# Nanobody substitutions against a Bacteroidota acyl-CoA thioesterase

Target, an acyl-CoA thioesterase from Bacteroidota: MIKPAREWDIPLGEFPLLSTDKLRYADTDRQGHINNALFSTFLETGRVELLQHLDLIKDSSPFSFVIASLQLDFMQQLYWPGQVHIATGISKLGRSSIHLHQALFQDQQCVARANTVIVQIENIGSKAVPFSEDRRQLLMSYQFSEI

Starting nanobody, numbered sequentially along its chain: QVQLVESGGGLVQAGGSLRLSCAVSGRTLKNGYMGWFRQAPGKEREFVATIRWSDGSTLYADSVKGRFTISRDTAKNMVFLQMNSLKIEDTALYYCAVTQSGFLTTPFEAAFAAYWGQGTQVTVSS

Folding the sequences together gives this model.
């Protein structure tokens, strides 16, 4: 059962994958905050880096991934100048889907949380395709650890 | 409860050696990085060394490269810092930290730490 994004509170260092992006002056709104529309772009960077690191998105693959849902909760403002830390982890691994907890941090402050679902599909026909055992094992290494 | 316990600090003359240890309890590490940071009086906390748990790859701050060696014991969930050719400027409170991230595209930043130890003092005298 996946908790709504606002209800989980995972520290930055507990996420299986951490990415960093530099904030741009051009991305600020009139009030000096980073435009909220860009939060989904930062989250996408985290998902792409996960898939690239695992060699799951390359031109020769007969499979690709599509986003099925994104539940994004805005927690705090993100300020230029500086950077954003993009945190990504697998909360649940389905038959052909990856359920993710993602979050954006500035310093130690969580500025956004998201529940994201992506689905493996075959390029021809665009139908959902179960993960092979090899792919499942790779993805399992990016699930959250429990104590 | 996850705990990090550092040991091995102490007083040593310049040119000497110390070996620091850090034990993690309450969690089995599978992926992630363990690292050492230090803070001298009046200065900001700085990165010293990190080791990736899965493959043992290491990264060192320029100020300690060639003098310090980080290593790990995966069976005991421990990390070590062998400090050789110690200098007065190495005097600091040394902290162990751990992150659960299995992949970092940048050095282990303090902000990535899930847990910190209490620190162990290293004092280098002339």
């Amino acid at each position: 059962m996946i908790k709504p994004a606002r209800e989980w509170d995972i520290p930055l260092g507990e996420f299986p994958l951490l990415s960093t992006d530099k904030l741009r002056y051009a991305d600020t709104d009139r009030q000096g905050h980073i435009n909220n529309a860009l939060f989904s772009t930062f989250l996408e960077t985290g998902r792409v880096e996960l898939l690239q690191h695992l060699d799951l998105i390359k031109d020769s693959s007969p499979f690709s991934f599509v986003i099925a849902s994104l539940q994004l909760d805005f927690m705090q403002q993100l300020y230029w100048p500086g950077q954003v830390h993009i945190a990504t982890g697998i909360s649940k691994l389905g038959r052909s889907s990856i359920h993710l907890h993602q979050a954006l941090f500035q310093d130690q402050q969580c500025v956004a949380r998201a529940n994201t679902v992506i689905v493996q599909i075959e390029n021809i026909g665009s139908k959902a395709v179960p993960f092979s055992e090899d792919r499942r094992q790779l993805l399992m290494s990016y699930q959250f650890s429990e104590i | 409860q996850v705990q990090l316990v550092e040991s091995g600090g102490g007083l040593v003359q310049a040119g000497g050696s110390l070996r620091l240890s850090c034990a993690v309890s309450g969690r089995t590490l599978k992926n992630g990085y363990m690292g050492w940071f230090r803070q001298a009086p009046g200065k900001e906390r700085e990165f010293v060394a990190t080791i990736r748990w899965s493959d043992g790859s290491t990264l060192y701050a320029d100020s300690v490269k060639g003098r310090f060696t980080i290593s790990r014991d995966t069976a005991k969930n421990m990390v070590f810092l062998q400090m050789n050719s110690l200098k007065i400027e190495d005097t600091a409170l040394y902290y162990c930290a751990v992150t659960q991230s299995g992949f970092l595209t940048t050095p282990f930043e303090a902000a990535f730490a899930a847990y910190w130890g209490q620190g162990t003092q290293v004092t280098v005298s002339s």

All structures and binding outcomes here are computed predictions, not laboratory measurements.

## Glutamine 100 to tyrosine, phenylalanine 112 to histidine

Both substitutions lie in CDR3 of the starting template, which has no reliable pose and thus no assignable contacts. If the binder takes both, its complex is predicted to form less readily. The variant's placement is also uncertain, leaving the loss unexplained, and neither is kept.

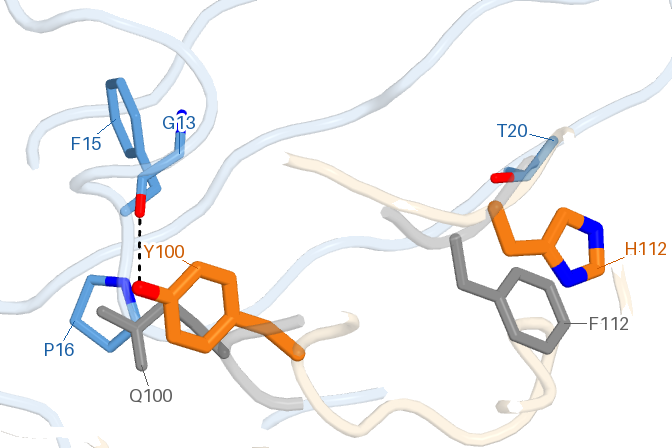
Glutamine 100 to tyrosine and phenylalanine 112 to histidine, with the old binder overlaid on the new pose: old side chains gray, new ones orange, and target Gly13, Phe15, Pro16 and Thr20 blue. Only one of the repeated predictions is pictured each time, with dashes for its possible hydrogen bonds; the description keeps to bonds found in a majority of the models.

## Leucine 104 to tyrosine, phenylalanine 112 to glutamine

Two hydrophobic CDR3 residues without known partners become more polar. Introduced into the template, the pair produces a predicted loss in binding. No dependable pose emerges to show why, and the template stands.

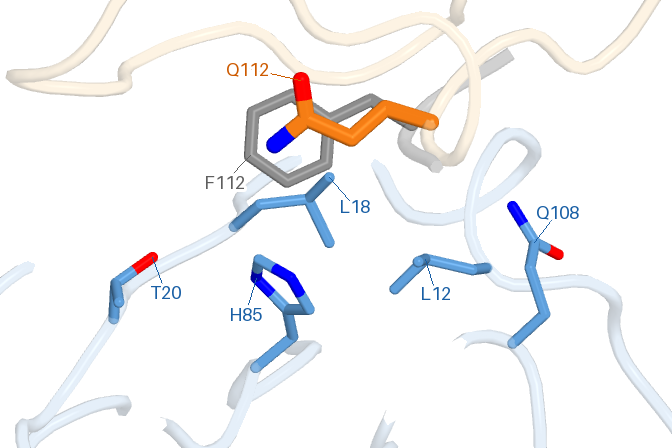
Phenylalanine 112 to glutamine, with target Leu12, Leu18 and His85.

## Leucine 104 to tryptophan, tyrosine 115 to histidine

This trial enlarges one unplaced CDR3 side chain and shrinks another. With these substitutions, the binder is expected to hold the target more loosely. Its contacts remain unresolved, and both are dropped.

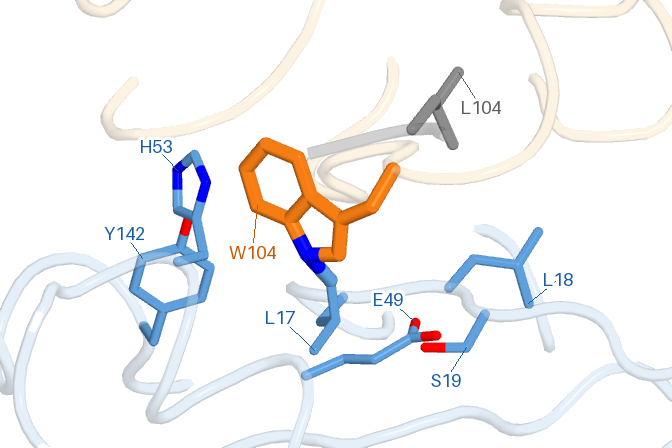
Leucine 104 to tryptophan, with target Leu17, Glu49, His53 and Tyr142.

## Threonine 105 to tyrosine, tyrosine 115 to phenylalanine

CDR3 gains a ring at 105 and loses a hydroxyl at 115, neither position having defined contacts. The variant shows poorer predicted binding. Without a settled pose the cause is unclear, and the template is unchanged.

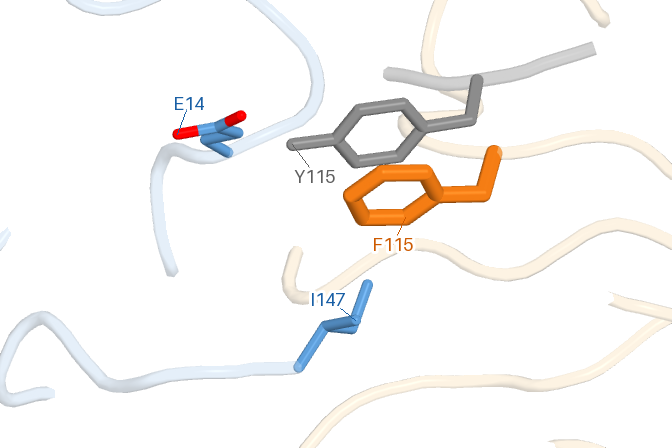
Tyrosine 115 to phenylalanine, with target Glu14 and Ile147.

## Phenylalanine 103 to tyrosine, threonine 106 to lysine

These substitutions add a hydroxyl and a positive charge at CDR3 positions whose partners are unknown. The prediction marks this as probably a neutral change. The binder still has no convincing placement, and neither is adopted.

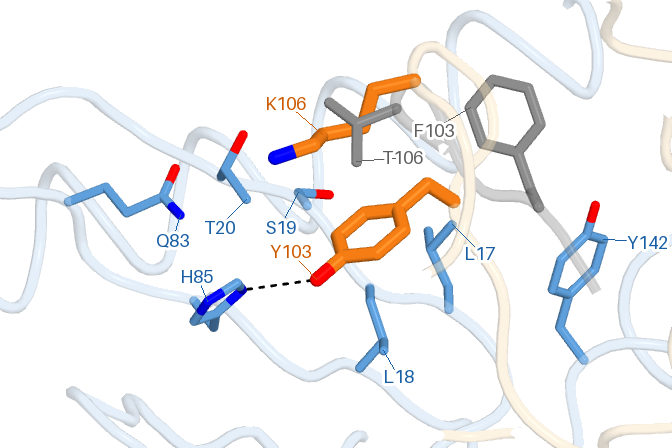
Phenylalanine 103 to tyrosine and threonine 106 to lysine, with target Leu17, Thr20, His85 and Tyr142.

## Asparagine 31 to arginine, glycine 102 to valine

Neither Asn31 in CDR1 nor Gly102 in CDR3 has an established contact. If both are replaced, the complex is predicted to form far more readily, and the pair enters the template.

A defined pose appears. Binder Arg31 hydrogen-bonds to target Ser145 and the backbone of Ser141 and Gln143. Binder Val102 rests against target Pro16 and Tyr142 and makes a backbone-to-backbone hydrogen bond with Pro16. Arginine plausibly supplies reach and several donors, while valine may stiffen the loop and bury hydrophobic surface. The trial does not separate their contributions.

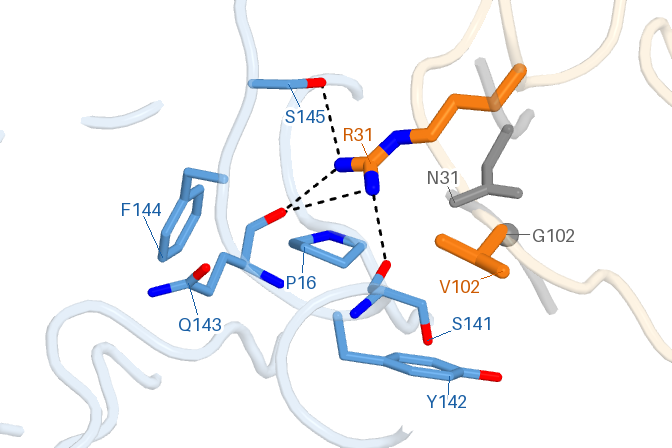
Asparagine 31 to arginine and glycine 102 to valine, with target Pro16 and Ser141 through Ser145.

## Phenylalanine 103 to isoleucine

Phe103 in CDR3 lies against target His53, on a helix. Placed in the template, isoleucine produces essentially no net change in predicted binding. It touches target His53 and Tyr142, suggesting that the aromatic ring is dispensable. The template keeps phenylalanine.

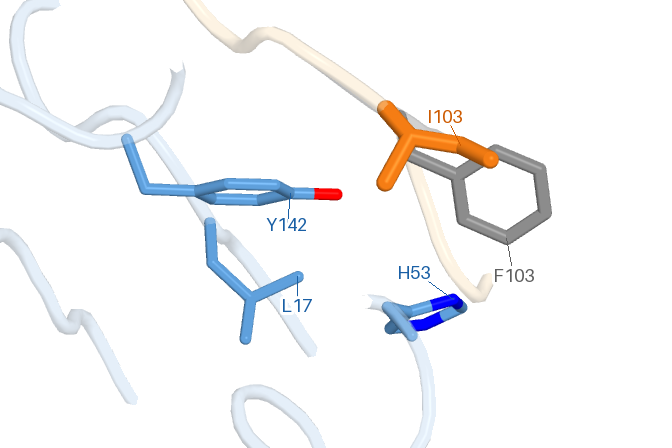
Phenylalanine 103 to isoleucine, with target Leu17, His53 and Tyr142.

## Leucine 29 to isoleucine

Leu29 in CDR1 has no persistent contact with the target. With isoleucine there, the binder is expected to bind much like the template. The new residue also finds no steady partner, which probably explains the indifference, and it is not retained.

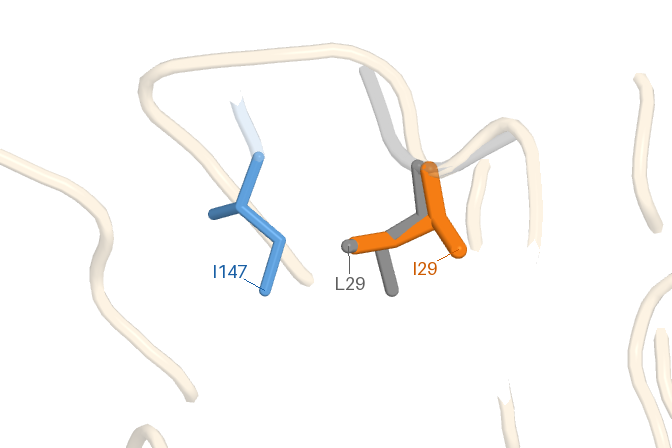
Leucine 29 to isoleucine, with target Ile147.

## Phenylalanine 103 to isoleucine, glutamate 109 to glutamine

In CDR3, Phe103 contacts target His53, and Glu109 hydrogen-bonds to target Gln83 and His85. The double variant shows better predicted binding and becomes the template.

Binder Ile103 keeps the His53 contact, while Gln109 bonds only to target Gln83. Since isoleucine alone is neutral, the gain probably involves glutamine, by itself or in combination. Removing a charge may make this position cheaper to desolvate, but the contacts do not explain the improvement.

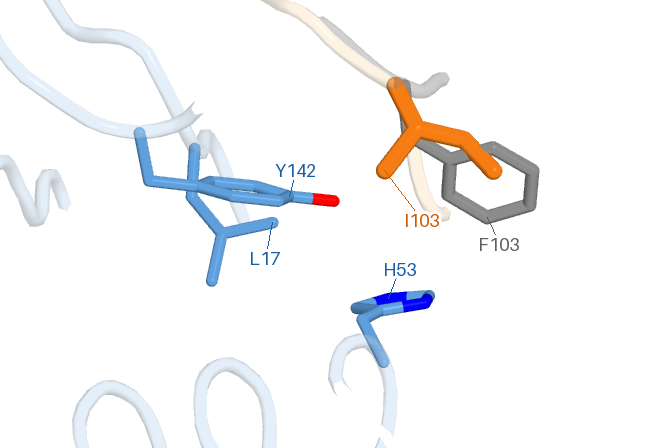
Phenylalanine 103 to isoleucine, shown with target Leu17, His53 and Tyr142.

## Alanine 113 to glycine

Ala113 in CDR3 only grazes target Gly13. The prediction marks the glycine variant as probably a far worse binder, so alanine stays.

Gly113 has no lasting contact, and the pose shifts. Binder Gln100, Val102 and Ile103 lose their packing against target Glu14, Pro16 and His53 respectively, although new contacts form with target Leu17 and Leu18. Alanine likely helps hold the loop's shape, which the more flexible glycine would loosen.

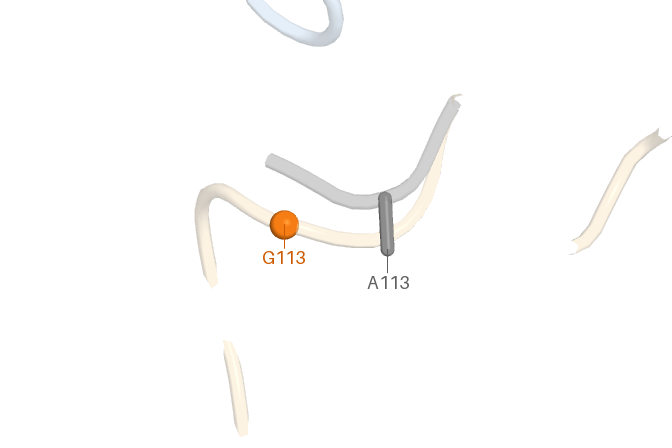
Alanine 113 to glycine, with no target residue near enough to draw.

## Serine 101 to aspartate, alanine 114 to asparagine

In CDR3, Ser101 sits against target Leu18, and Ala114 against target Gly13 and Glu14. If the binder takes both substitutions, its complex is predicted to form less readily, and neither is kept.

Asp101 merely brushes target Pro16, while Asn114 touches target Gly13 and bonds to its backbone. Binder Ile103 gains backbone bonds to target Pro16 and Leu18, but Thr99 and Gln100 lose their bonds to target Gly13, and Arg31 its bond to target Gln143. A carboxylate may be unwelcome beside leucine, though either substitution could be responsible.

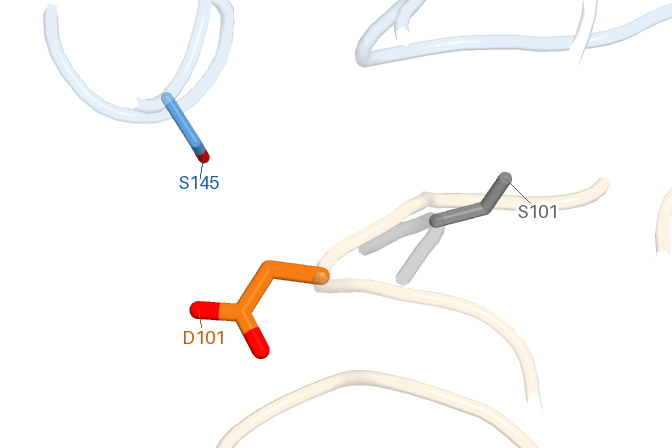
Serine 101 to aspartate, with target Ser145 and the old binder overlaid on the new pose.

## Arginine 31 to lysine, phenylalanine 112 to leucine

Arg31 in CDR1 touches target Pro16 and bonds to Ser141, Gln143 and Ser145. Phe112 in CDR3 covers target Leu12, Leu18 and His85. Introduced into the template, the pair produces a large predicted loss in binding and is discarded.

The pose is no longer reliable. Lysine keeps the charge but lacks arginine's spread of donors, and leucine offers less surface than phenylalanine, so either or both may matter.

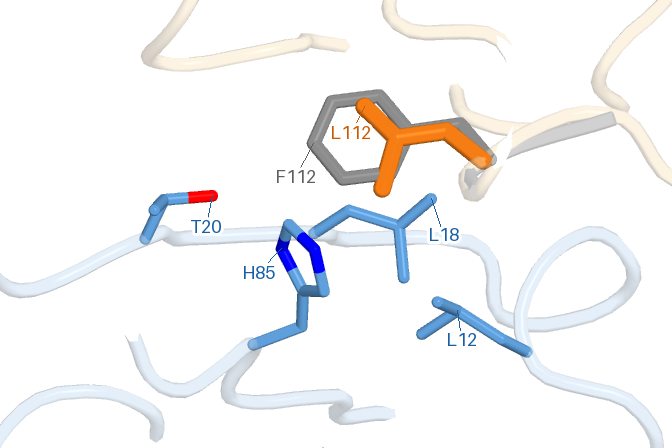
Phenylalanine 112 to leucine, with target Leu12, Leu18, Thr20 and His85.

## Tyrosine 33 to glutamate

Tyr33 in CDR1 makes no steady contact with the target. With glutamate there, the binder is expected to hold the target more tightly, and the substitution joins the template.

Glu33 has no stable partner either, so the effect seems indirect, perhaps through the seating of CDR3. Binder Ser101 gains a bond to the backbone of target Gly13, and Val102 trades packing on target Pro16 for Leu17 while adding a backbone bond with Leu18. Binder Ile103 and Gln109 release target His53 and Gln83. The same Val102 changes accompany the unfavorable glycine at 113, so they cannot alone explain the gain.

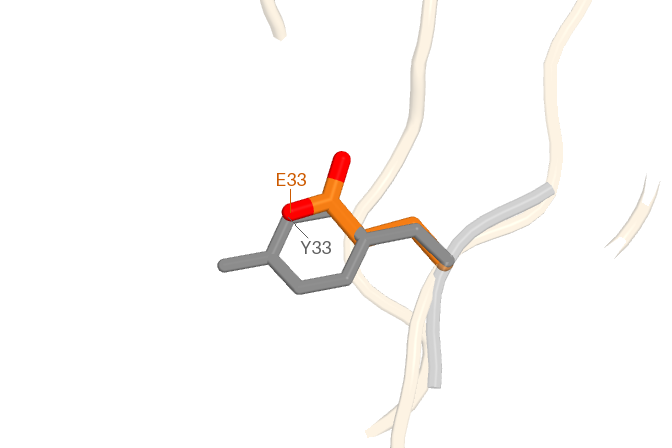
Tyrosine 33 to glutamate, with no target residue near enough to draw.

## Phenylalanine 112 to glutamine

The ring of Phe112 in CDR3 lies across target Leu12, Leu18 and His85. The glutamine variant shows poorer predicted binding and is set aside.

Gln112 still meets target Leu18 and His85 and adds a hydrogen bond to the latter, but loses Leu12. Binder Gln109 also regains its bond to target Gln83. These polar contacts apparently do not repay the lost hydrophobic packing.

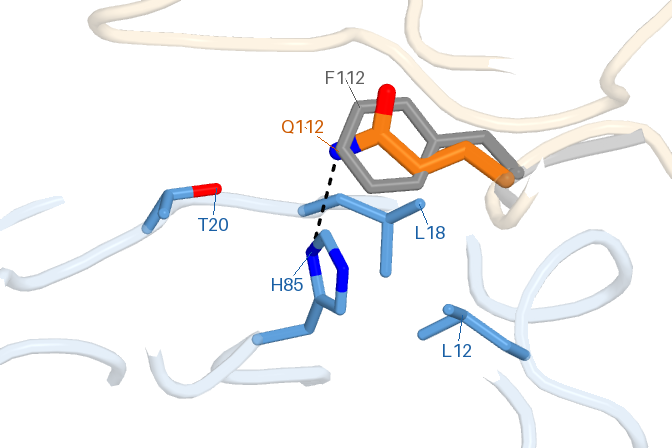
Phenylalanine 112 to glutamine, with target Leu12, Leu18, Thr20 and His85.

## Serine 101 to arginine

Ser101 in CDR3 bonds to the backbone of target Gly13 and Phe15 and nestles against Leu18. The prediction marks the arginine variant as probably a far worse binder, and serine stays. No trustworthy pose remains, plausibly because a long, charged side chain cannot fit so close to the target's backbone.

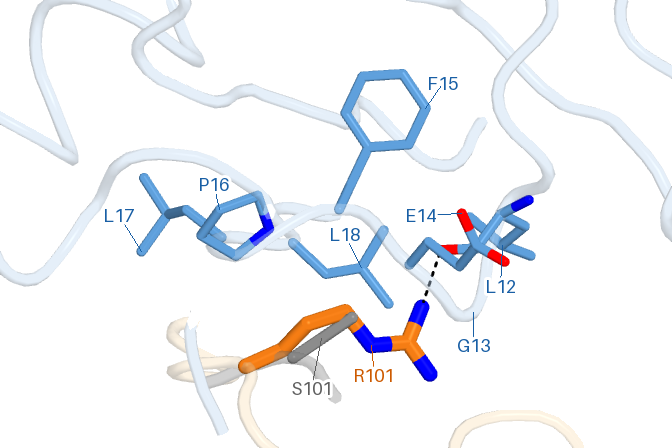
Serine 101 to arginine, with target Leu12 through Leu18.

## The resulting design

The best design carries asparagine 31 to arginine, tyrosine 33 to glutamate, glycine 102 to valine, phenylalanine 103 to isoleucine and glutamate 109 to glutamine. It is predicted to bind far better than the start, with a confidently modelled interface.

Its sequence: QVQLVESGGGLVQAGGSLRLSCAVSGRTLKRGEMGWFRQAPGKEREFVATIRWSDGSTLYADSVKGRFTISRDTAKNMVFLQMNSLKIEDTALYYCAVTQSVILTTPFQAAFAAYWGQGTQVTVSS

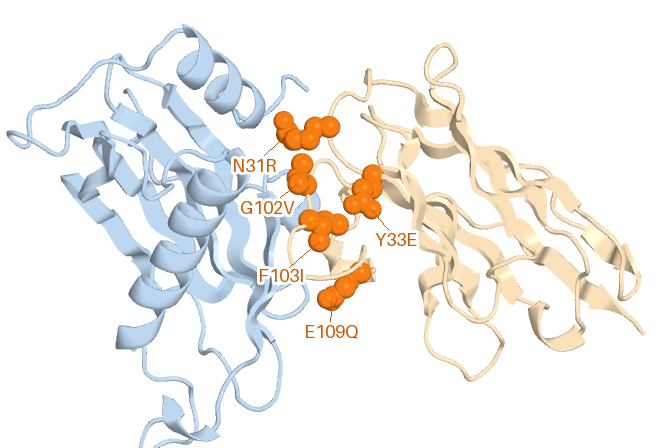
The whole final complex, with the target pale blue, the binder pale orange and side chains that differ from the start as orange spheres.

## What this target wants from a binder

The predictions favor a CDR3 that follows the target's backbone: binder Thr99 through Val102, Leu104 and Thr105 hydrogen-bond along it between Gly13 and Thr20. Hydrophobic side chains flank these bonds, with Val102 against target Leu17 and Tyr142, Leu104 against target Leu17, Glu49 and His53, and aromatic Phe112 over target Leu12, Leu18 and His85. Position 101 appears to need a small, neutral hydrogen-bond donor such as serine.

In CDR1, the modelled interface uses Arg31 to reach target Ser141 and Ser145. Binder Arg27 forms a salt bridge with target Glu14, which also hydrogen-bonds to binder Tyr115. Glutamate at 33, alanine at 113 and probably glutamine at 109 are favored despite little direct contact.

The predictions argue against arginine at 101, glutamine at 112 and glycine at 113. Aspartate at 101, lysine at 31, large aromatics at 104 and replacements for Tyr115 also warrant caution, although each is tested only alongside another substitution.